The starting design is a 90-residue helical minibinder that lays its second helix across a plasmid stabilization system protein from Mycobacteriales.

Target sequence: MTAVYQIDLTRRAARDLRKIQRGDPKLYGQIIHAIQALSTDPYPDGHVDLGGREGYRIRVRDHRILYSVEDHRLIVEVARVGPRGDVYK

Starting design: MVDELERKIDEQLEKVKESIKTVPNIDDLYFLFMVHRTKARRAIKKVRGLSYLLSKEERERLEEVVKEKNEEFNALHAEIMKQWAEWEAQ

Predicted starting complex, target first:
């Protein structure tokens, strides 16, 4: 049986996604698909554990999705989405 | 406090239901679902953080409302995922 995680977006992540939607709708769709896939597998191939409780990241083209996972509550929180320099500000 | 929370969550549920009817792009629909689901969860978290101000009866009603509304969101999520799967099967 596969658990389904609830995906939360921080306010910053939602704003990041709206910006990408306006600028590159094709990439936006790829990113939404990657986020949706975290609901059934929050540790996909290519994920990076950032150490401690700093969370995880995955890549879609030149963009990164920074997220955290609370396995016991089945919650994934997406904190930031953007190109490499933008998500570490 | 609990009645105001329920009304706020119902507003988010109605926005998801309307988006299902009016938003044709599945990526946009899923994005909007996440936005509204998150707003509902934040409202719940805020009221739970103030649960020490609630009577026992109000705390019990709070958890009943949360359970019922989570089930409604889960049903809408399943509906969106069914539409997504049908779209990709074409």
């Amino acid at each position: 049986m596969t658990a389904v995680y609830q995906i939360d977006l921080t306010r910053r992540a939602a704003r990041d996604l709206r910006k990408i939607q306006r600028g590159d709708p094709k990439l936006y769709g790829q990113i939404i698909h990657a986020i949706q896939a975290l609901s059934t597998d929050p540790y996909p191939d290519g994920h990076v554990d950032l150490g401690g409780r700093e969370g995880y990241r995955i890549r879609v083209r030149d963009h990164r999705i920074l997220y955290s996972v609370e396995d016991h509550r089945l919650i994934v929180e997406v904190a930031r989405v953007g190109p490499r320099g933008d998500v570490y500000k | 406090m609990v009645d105001e929370l329920e009304r706020k969550i119902d507003e988010q549920l109605e926005k998801v239901k309307e988006s299902i009817k009016t938003v044709p792009n599945i990526d946009d629909l899923y994005f909007l679902f996440m936005v509204h689901r998150t707003k509902a969860r934040r409202a719940i978290k805020k009221v739970r953080g103030l649960s020490y101000l609630l009577s026992k009866e109000e705390r019990e009603r709070l958890e009943e409302v949360v359970k019922e509304k989570n089930e409604e969101f889960n049903a809408l999520h399943a509906e969106i995922m069914k539409q997504w799967a049908e779209w990709e099967a074409q």

One end of binder helix 2 meets the target's helices, around Leu17, Tyr28 and Ile32, and the other follows the target strand from Gln6 to Leu9. Binder helix 3 rests against the target's His33 and Gln36. All structures and outcomes here are computed rather than measured, with each effect obtained by comparing predicted interfaces. Every trial edits the binder that is best at that point, called the baseline, and is judged against it.

## Trial 1: Asp28Leu and Arg41Lys

In binder helix 2, Asp28 hydrogen-bonds to target Gln21 and Tyr28, while Arg41 forms a salt bridge with target Asp8 and touches Ile75. With both replaced, predicted affinity falls sharply, and the edits are dropped. The variant cannot be placed reliably on the target. Leucine cannot make aspartate's hydrogen bonds and lysine has less reach than arginine, so either could contribute.

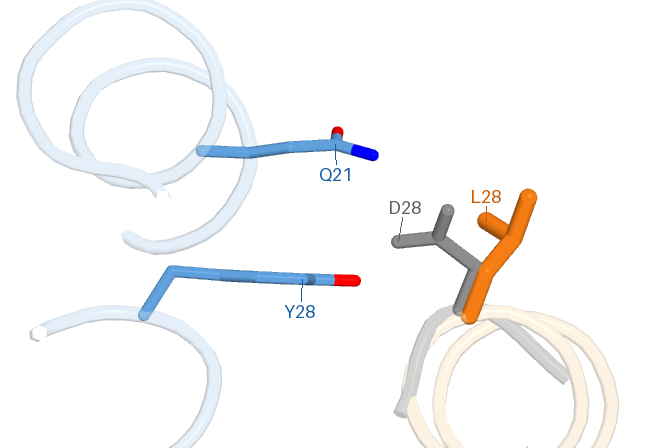
Asp28Leu is overlaid on the earlier pose, with the old side chain gray, the new one orange, and target Gln21 and Tyr28 blue. Dashes in these pictures mark polar contacts in a single prediction; a bond that most other predictions lack is treated as absent in the text.

## Trial 2: Phe31Val

Phe31, on binder helix 2, sits among target Leu9, Ala14, Leu17, Arg18 and Ile32. Valine reduces predicted binding and is not kept. It reaches only target Tyr28 and Ile32, probably leaving much of this mostly hydrophobic pocket empty. Binder Arg42 also loses its hydrogen bond to the target backbone, although binder Arg37 gains one.

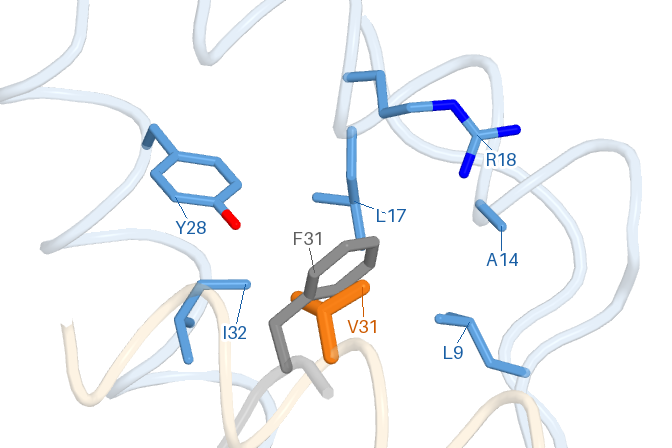
Phe31Val is shown with target Leu9, Ala14, Leu17, Arg18, Tyr28 and Ile32.

## Trial 3: Lys17Arg

Lys17 lies in binder helix 1 and has no persistent contact with the target. Predicted affinity rises with arginine, and Lys17Arg enters the baseline. The new side chain also lacks a stable target partner, so the contacts do not explain the gain.

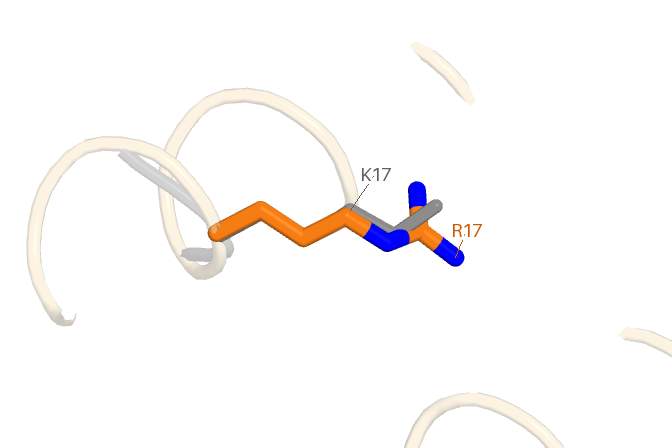
Lys17Arg is shown with no target residue near enough to draw.

## Trial 4: Phe31Ile and Thr38Tyr

Binder Phe31 fills the pocket, and Thr38, two turns along, touches target Asp8 and hydrogen-bonds to the Leu9 backbone. Predicted binding is greatly reduced, so the baseline stands. Ile31 keeps target Leu9, Leu17 and Ile32 and adds Tyr28, but loses Ala14 and Arg18. Tyr38 spreads over target Asp8, Leu9, Thr10 and Glu77 without threonine's hydrogen bond. A new backbone bond between binder Met34 and target Leu9 apparently cannot offset these losses.

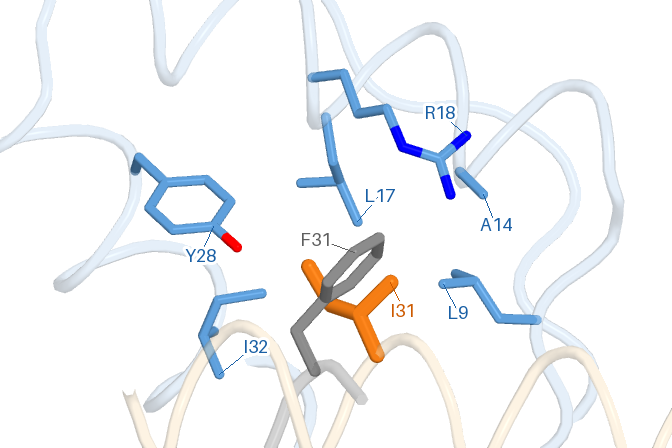
Phe31Ile appears among target Leu9, Ala14, Leu17, Arg18, Tyr28 and Ile32.

## Trial 5: Phe31Lys and Thr38Lys

Lysines replace both the binder's ring in the pocket and its threonine on the target strand. The result is a large fall in predicted affinity, and neither is retained. No dependable binding mode emerges. Burying a charge and losing the threonine hydrogen bond are both plausible causes.

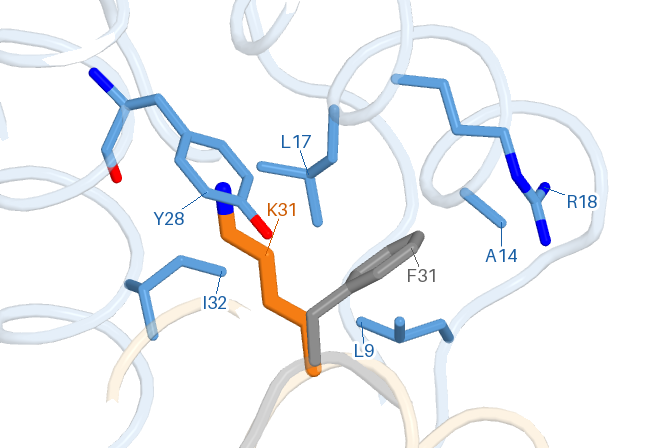
Phe31Lys is overlaid on the earlier pose, near target Leu9, Leu17, Tyr28 and Ile32.

## Trial 6: Asp28Leu

This time the binder aspartate that bonds to target Gln21 and Tyr28 is replaced alone. Predicted binding is strongly reduced, and aspartate stays. The binder's placement is uncertain, probably because leucine cannot satisfy these polar partners. This edit could account for trial 1, which leaves the effect of Arg41Lys unknown.

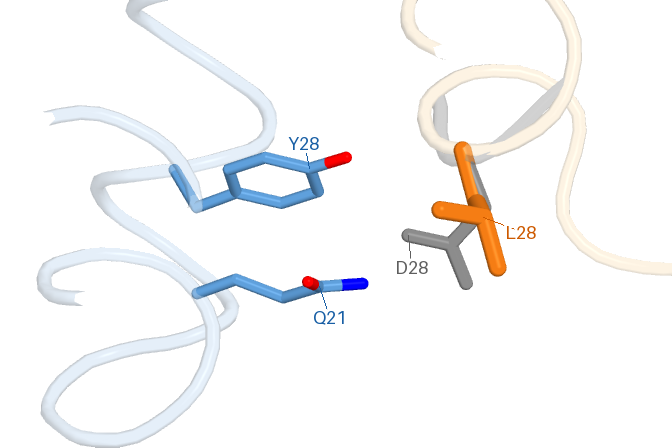
Asp28Leu is superimposed on the earlier pose beside target Gln21 and Tyr28.

## Trial 7: Thr38Ile and Arg42Lys

Binder Thr38 and Arg42 both hydrogen-bond to the backbone of target Leu9, and touch target Asp8 and Arg11, respectively. Predicted affinity falls steeply, and the pair is discarded. The model finds no convincing arrangement. Isoleucine lacks the hydroxyl and lysine the guanidinium group, so the hold on the strand may suffer at either position.

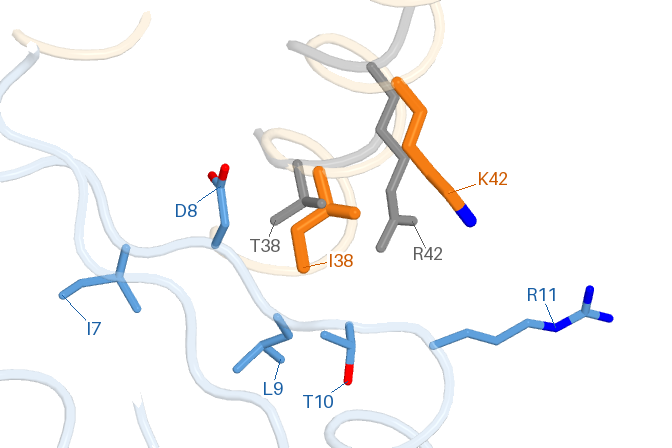
Thr38Ile and Arg42Lys are shown along target Ile7 to Arg11.

## Trial 8: Asp28Met and Trp84Thr

Binder Asp28 bonds to target Gln21 and Tyr28, and Trp84 on binder helix 3 covers target Ile32, His33 and Gln36. Together the edits greatly reduce predicted binding, leaving the baseline as it is. The complex is too uncertain to assign contacts. Methionine may share leucine's poor fit with polar partners, and threonine offers far less surface than tryptophan.

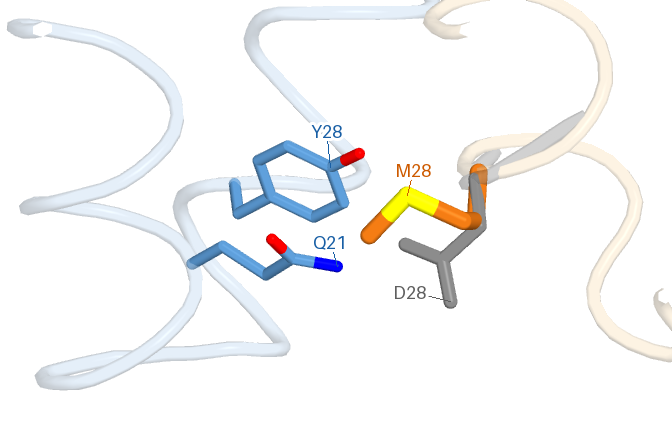
Asp28Met is overlaid on the earlier pose with target Gln21 and Tyr28.

## Trial 9: Arg41Glu and Trp84Val

Binder Arg41 pairs with target Asp8, touches Ile75 and lies near the like-charged Arg73, while binder Trp84 covers the target helix around His33. Predicted affinity falls by a wide margin, and both edits are dropped. No reliable pose results. Glutamate may repel target Asp8 and valine may leave the helix uncovered, but the effects cannot be separated.

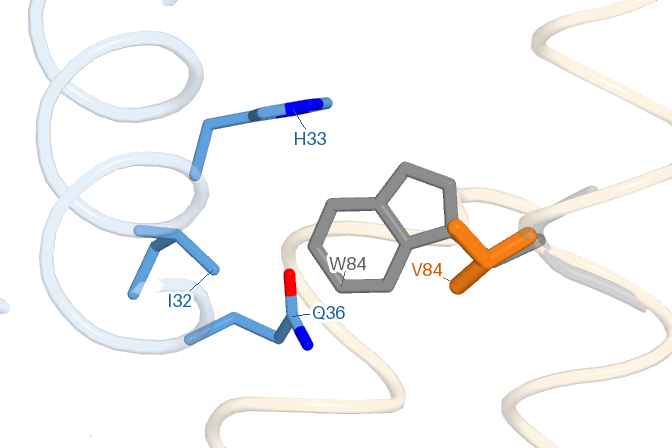
Trp84Val is superimposed on the earlier pose against target Ile32, His33 and Gln36.

## Trial 10: Tyr30Ile and Met81Arg

Tyr30 on binder helix 2 contacts target Ile32 and Gln36, and Met81 on binder helix 3 also meets Gln36. Predicted binding is reduced, so the baseline holds. Ile30 keeps the same partners, whereas Arg81 only grazes target Val4, Gln36 and Ser39. Helix 3 gains contacts, including a hydrogen bond from binder His77 to target Gln36, but looser packing at the edited positions may outweigh them.

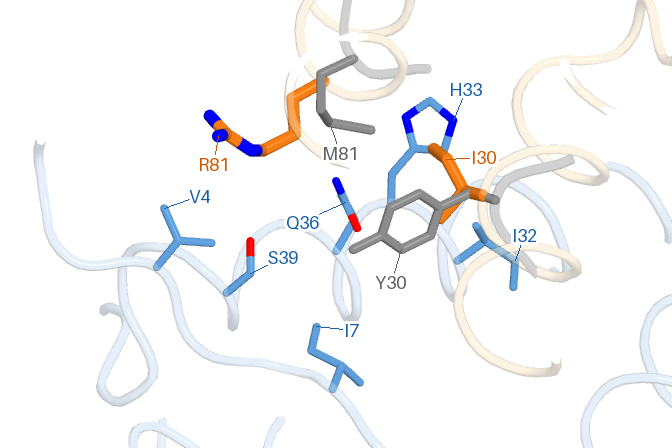
Tyr30Ile and Met81Arg appear with target residues including Val4, Ile32, Gln36 and Ser39.

## Trial 11: Phe31Arg

Arginine replaces the binder ring lodged between target Leu9, Leu17 and Ile32. A steep fall in predicted affinity follows, and phenylalanine remains. The variant has no well-defined position on the target. A positive charge probably suits neither the hydrophobic lining nor the nearby target Arg18.

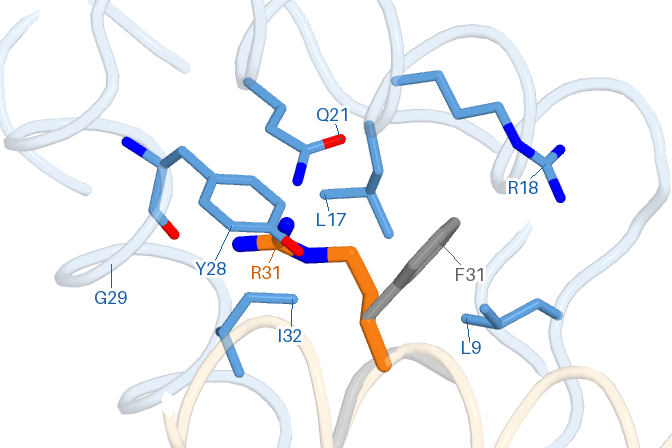
Phe31Arg is overlaid on the earlier pose among target Leu9, Leu17, Arg18, Tyr28 and Ile32.

## Trial 12: Asp28Asn

Binder Asp28, the partner of target Gln21 and Tyr28, becomes a neutral amide of similar shape. Predicted affinity rises sharply, and Asp28Asn joins Lys17Arg in the baseline. Asparagine bonds to the same residues, so contacts alone do not explain the gain. Removing a negative charge next to binder Asp27 may make this end of the helix easier to bury.

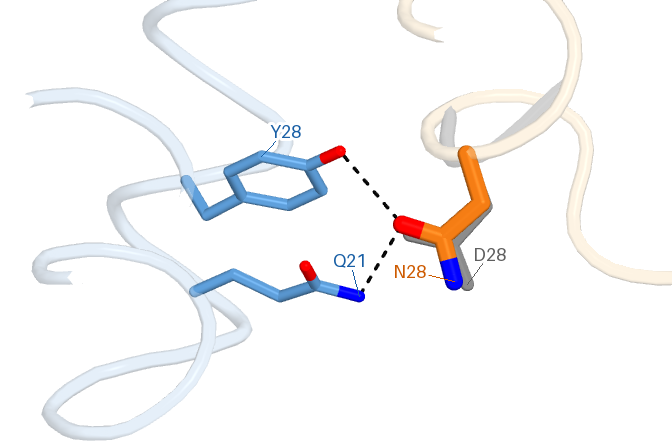
Asp28Asn is shown with target Gln21 and Tyr28.

## Trial 13: Tyr30Thr and Arg42Trp

Binder Tyr30 rests on target Ile32 and Gln36, while binder Arg42 bonds to the target Leu9 backbone and lies against Arg11. Predicted binding is much reduced, and neither edit is kept. Thr30 retains its partners, and Trp42 touches target Arg11 but loses the backbone bond. That loss, the smaller side chain at position 30, or both may outweigh any relief of repulsion between the arginines.

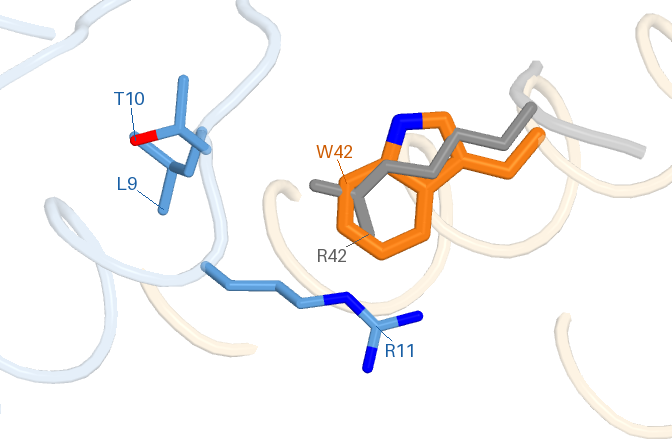
Arg42Trp appears beside target Leu9, Thr10 and Arg11.

## Trial 14: Met81Ser

Met81 extends from binder helix 3 to target Gln36. With serine, predicted affinity falls greatly, so methionine stays. Ser81 scarcely reaches Gln36, and binder Arg37 loses its hydrogen bond to target Gln6. A long nonpolar side chain probably fills space here and may brace the neighboring helix.

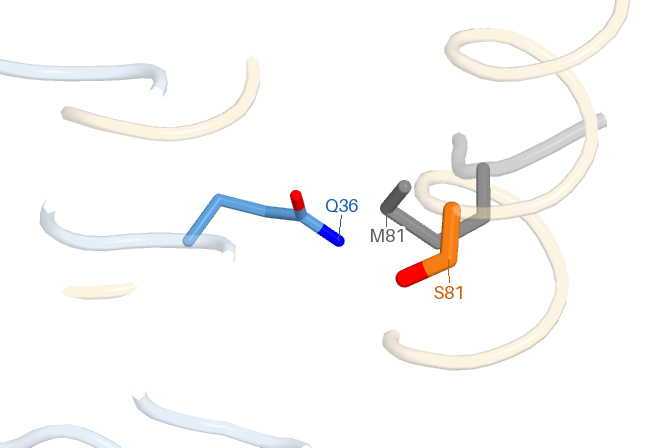
Met81Ser is shown next to target Gln36.

## Trial 15: Asp27His and Arg41Ser

On binder helix 2, Asp27 lies against target Tyr28, Gly29 and Ile32, and Arg41 makes its salt bridge with target Asp8. Predicted binding is improved, and both edits pass into the baseline. His27 keeps the same partners. Ser41 gives up the salt bridge and hydrogen-bonds to target Gln6, while binder Arg37 loses its own bond to that residue. A mostly neutral ring may suit the uncharged patch better than aspartate, although neither edit can be credited alone.

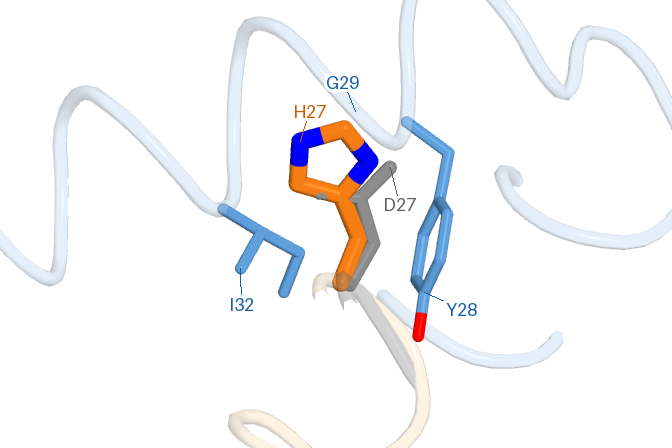
Asp27His is shown against target Tyr28, Gly29 and Ile32.

## Trial 16: Arg37Lys

Arg37 on binder helix 2 now simply leans on target Gln6. Predicted affinity falls with lysine, which is not carried forward. Lys37 keeps the contact and adds a hydrogen bond, but binder Arg42 stops packing against target Arg11. The contacts give no clear explanation, and an added hydrogen bond evidently guarantees no gain.

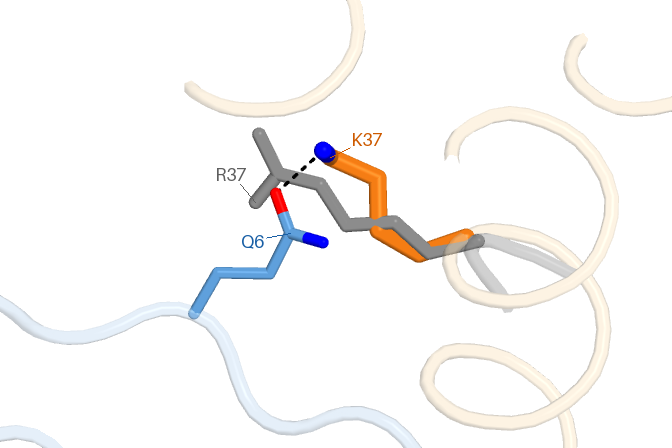
Arg37Lys appears with target Gln6.

## Trial 17: Val35Ala and Thr38Val

Binder Val35 only brushes target Leu9 and Arg18, while binder Thr38 touches target Asp8 and bonds to the Leu9 backbone. The pair severely reduces predicted binding and is set aside. No trustworthy pose is found. Valine resembles threonine in shape but lacks its hydroxyl, making the lost hydrogen bond a likely cause, though Val35Ala may contribute.

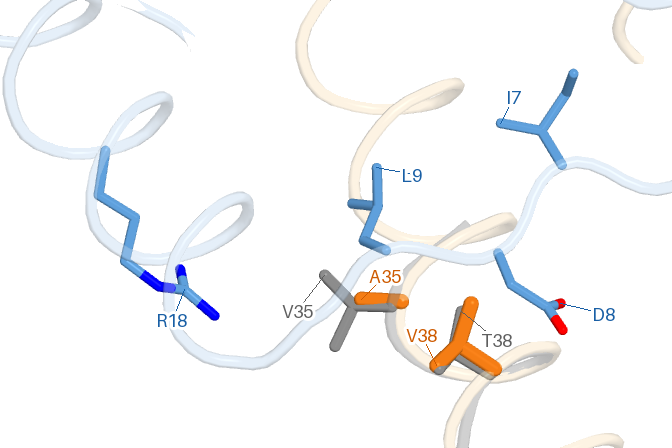
Thr38Val and Val35Ala are shown with target Ile7, Asp8, Leu9 and Arg18.

## Trial 18: Asn28Asp

Binder Asn28, bonded to target Gln21 and Tyr28, reverts to aspartate. Predicted binding is essentially unchanged, and the baseline keeps asparagine. The hydrogen bonds persist. The contrast with trial 12 suggests that context matters: with Asp27His and Arg41Ser in place, the charge may cost less, perhaps because the adjacent aspartate is gone.

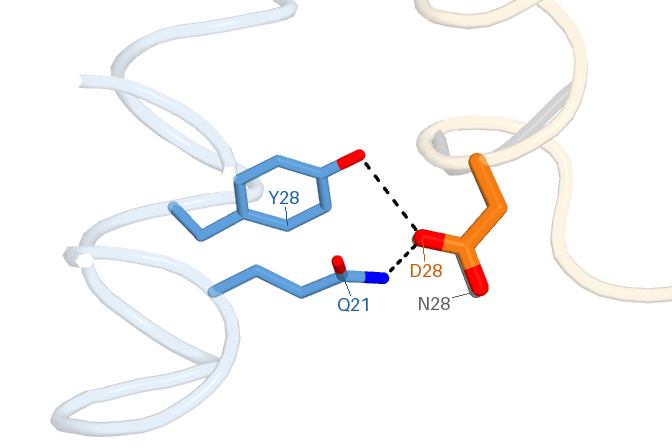
Asn28Asp is shown beside target Gln21 and Tyr28.

## The final design and what the target favors

The best design carries Lys17Arg, Asp27His, Asp28Asn and Arg41Ser. Its predicted binding is greatly improved over the start, and its interface is modelled with confidence.

Final design: MVDELERKIDEQLEKVRESIKTVPNIHNLYFLFMVHRTKASRAIKKVRGLSYLLSKEERERLEEVVKEKNEEFNALHAEIMKQWAEWEAQ

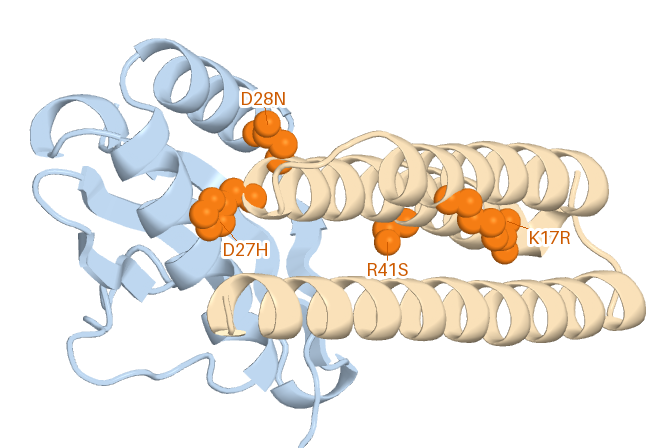
The final complex shows the target in pale blue and the binder in pale orange, with side chains that differ from the start as orange spheres.

The predictions favor a hydrophobic center flanked by hydrogen bonds. Binder position 31 is best served by phenylalanine, whose large ring fills the pocket lined by target Leu9, Leu17 and Ile32. Position 28 calls for a compact polar partner for target Gln21 and Tyr28, with asparagine matching or beating aspartate depending on the other edits. On helix 3, methionine is strongly preferred to serine at position 81, against target Gln36.

Paired edits, which are weaker evidence, support keeping binder Thr38 and Arg42 bonded to the target Leu9 backbone, and the binder aromatics Tyr30 and Trp84 against target Ile32 and Gln36. Binder His27 and Ser41 are favored together, so the salt bridge to target Asp8 appears dispensable. Arginine is preferred to lysine at binder positions 17 and 37, for unclear reasons.

The predictions argue against small or positively charged side chains at binder position 31, nonpolar ones at 28, and a short polar one at 81. More tentatively, they argue against shrinking Trp84 or giving up the hydrogen bonds from Thr38 and Arg42 to the target strand.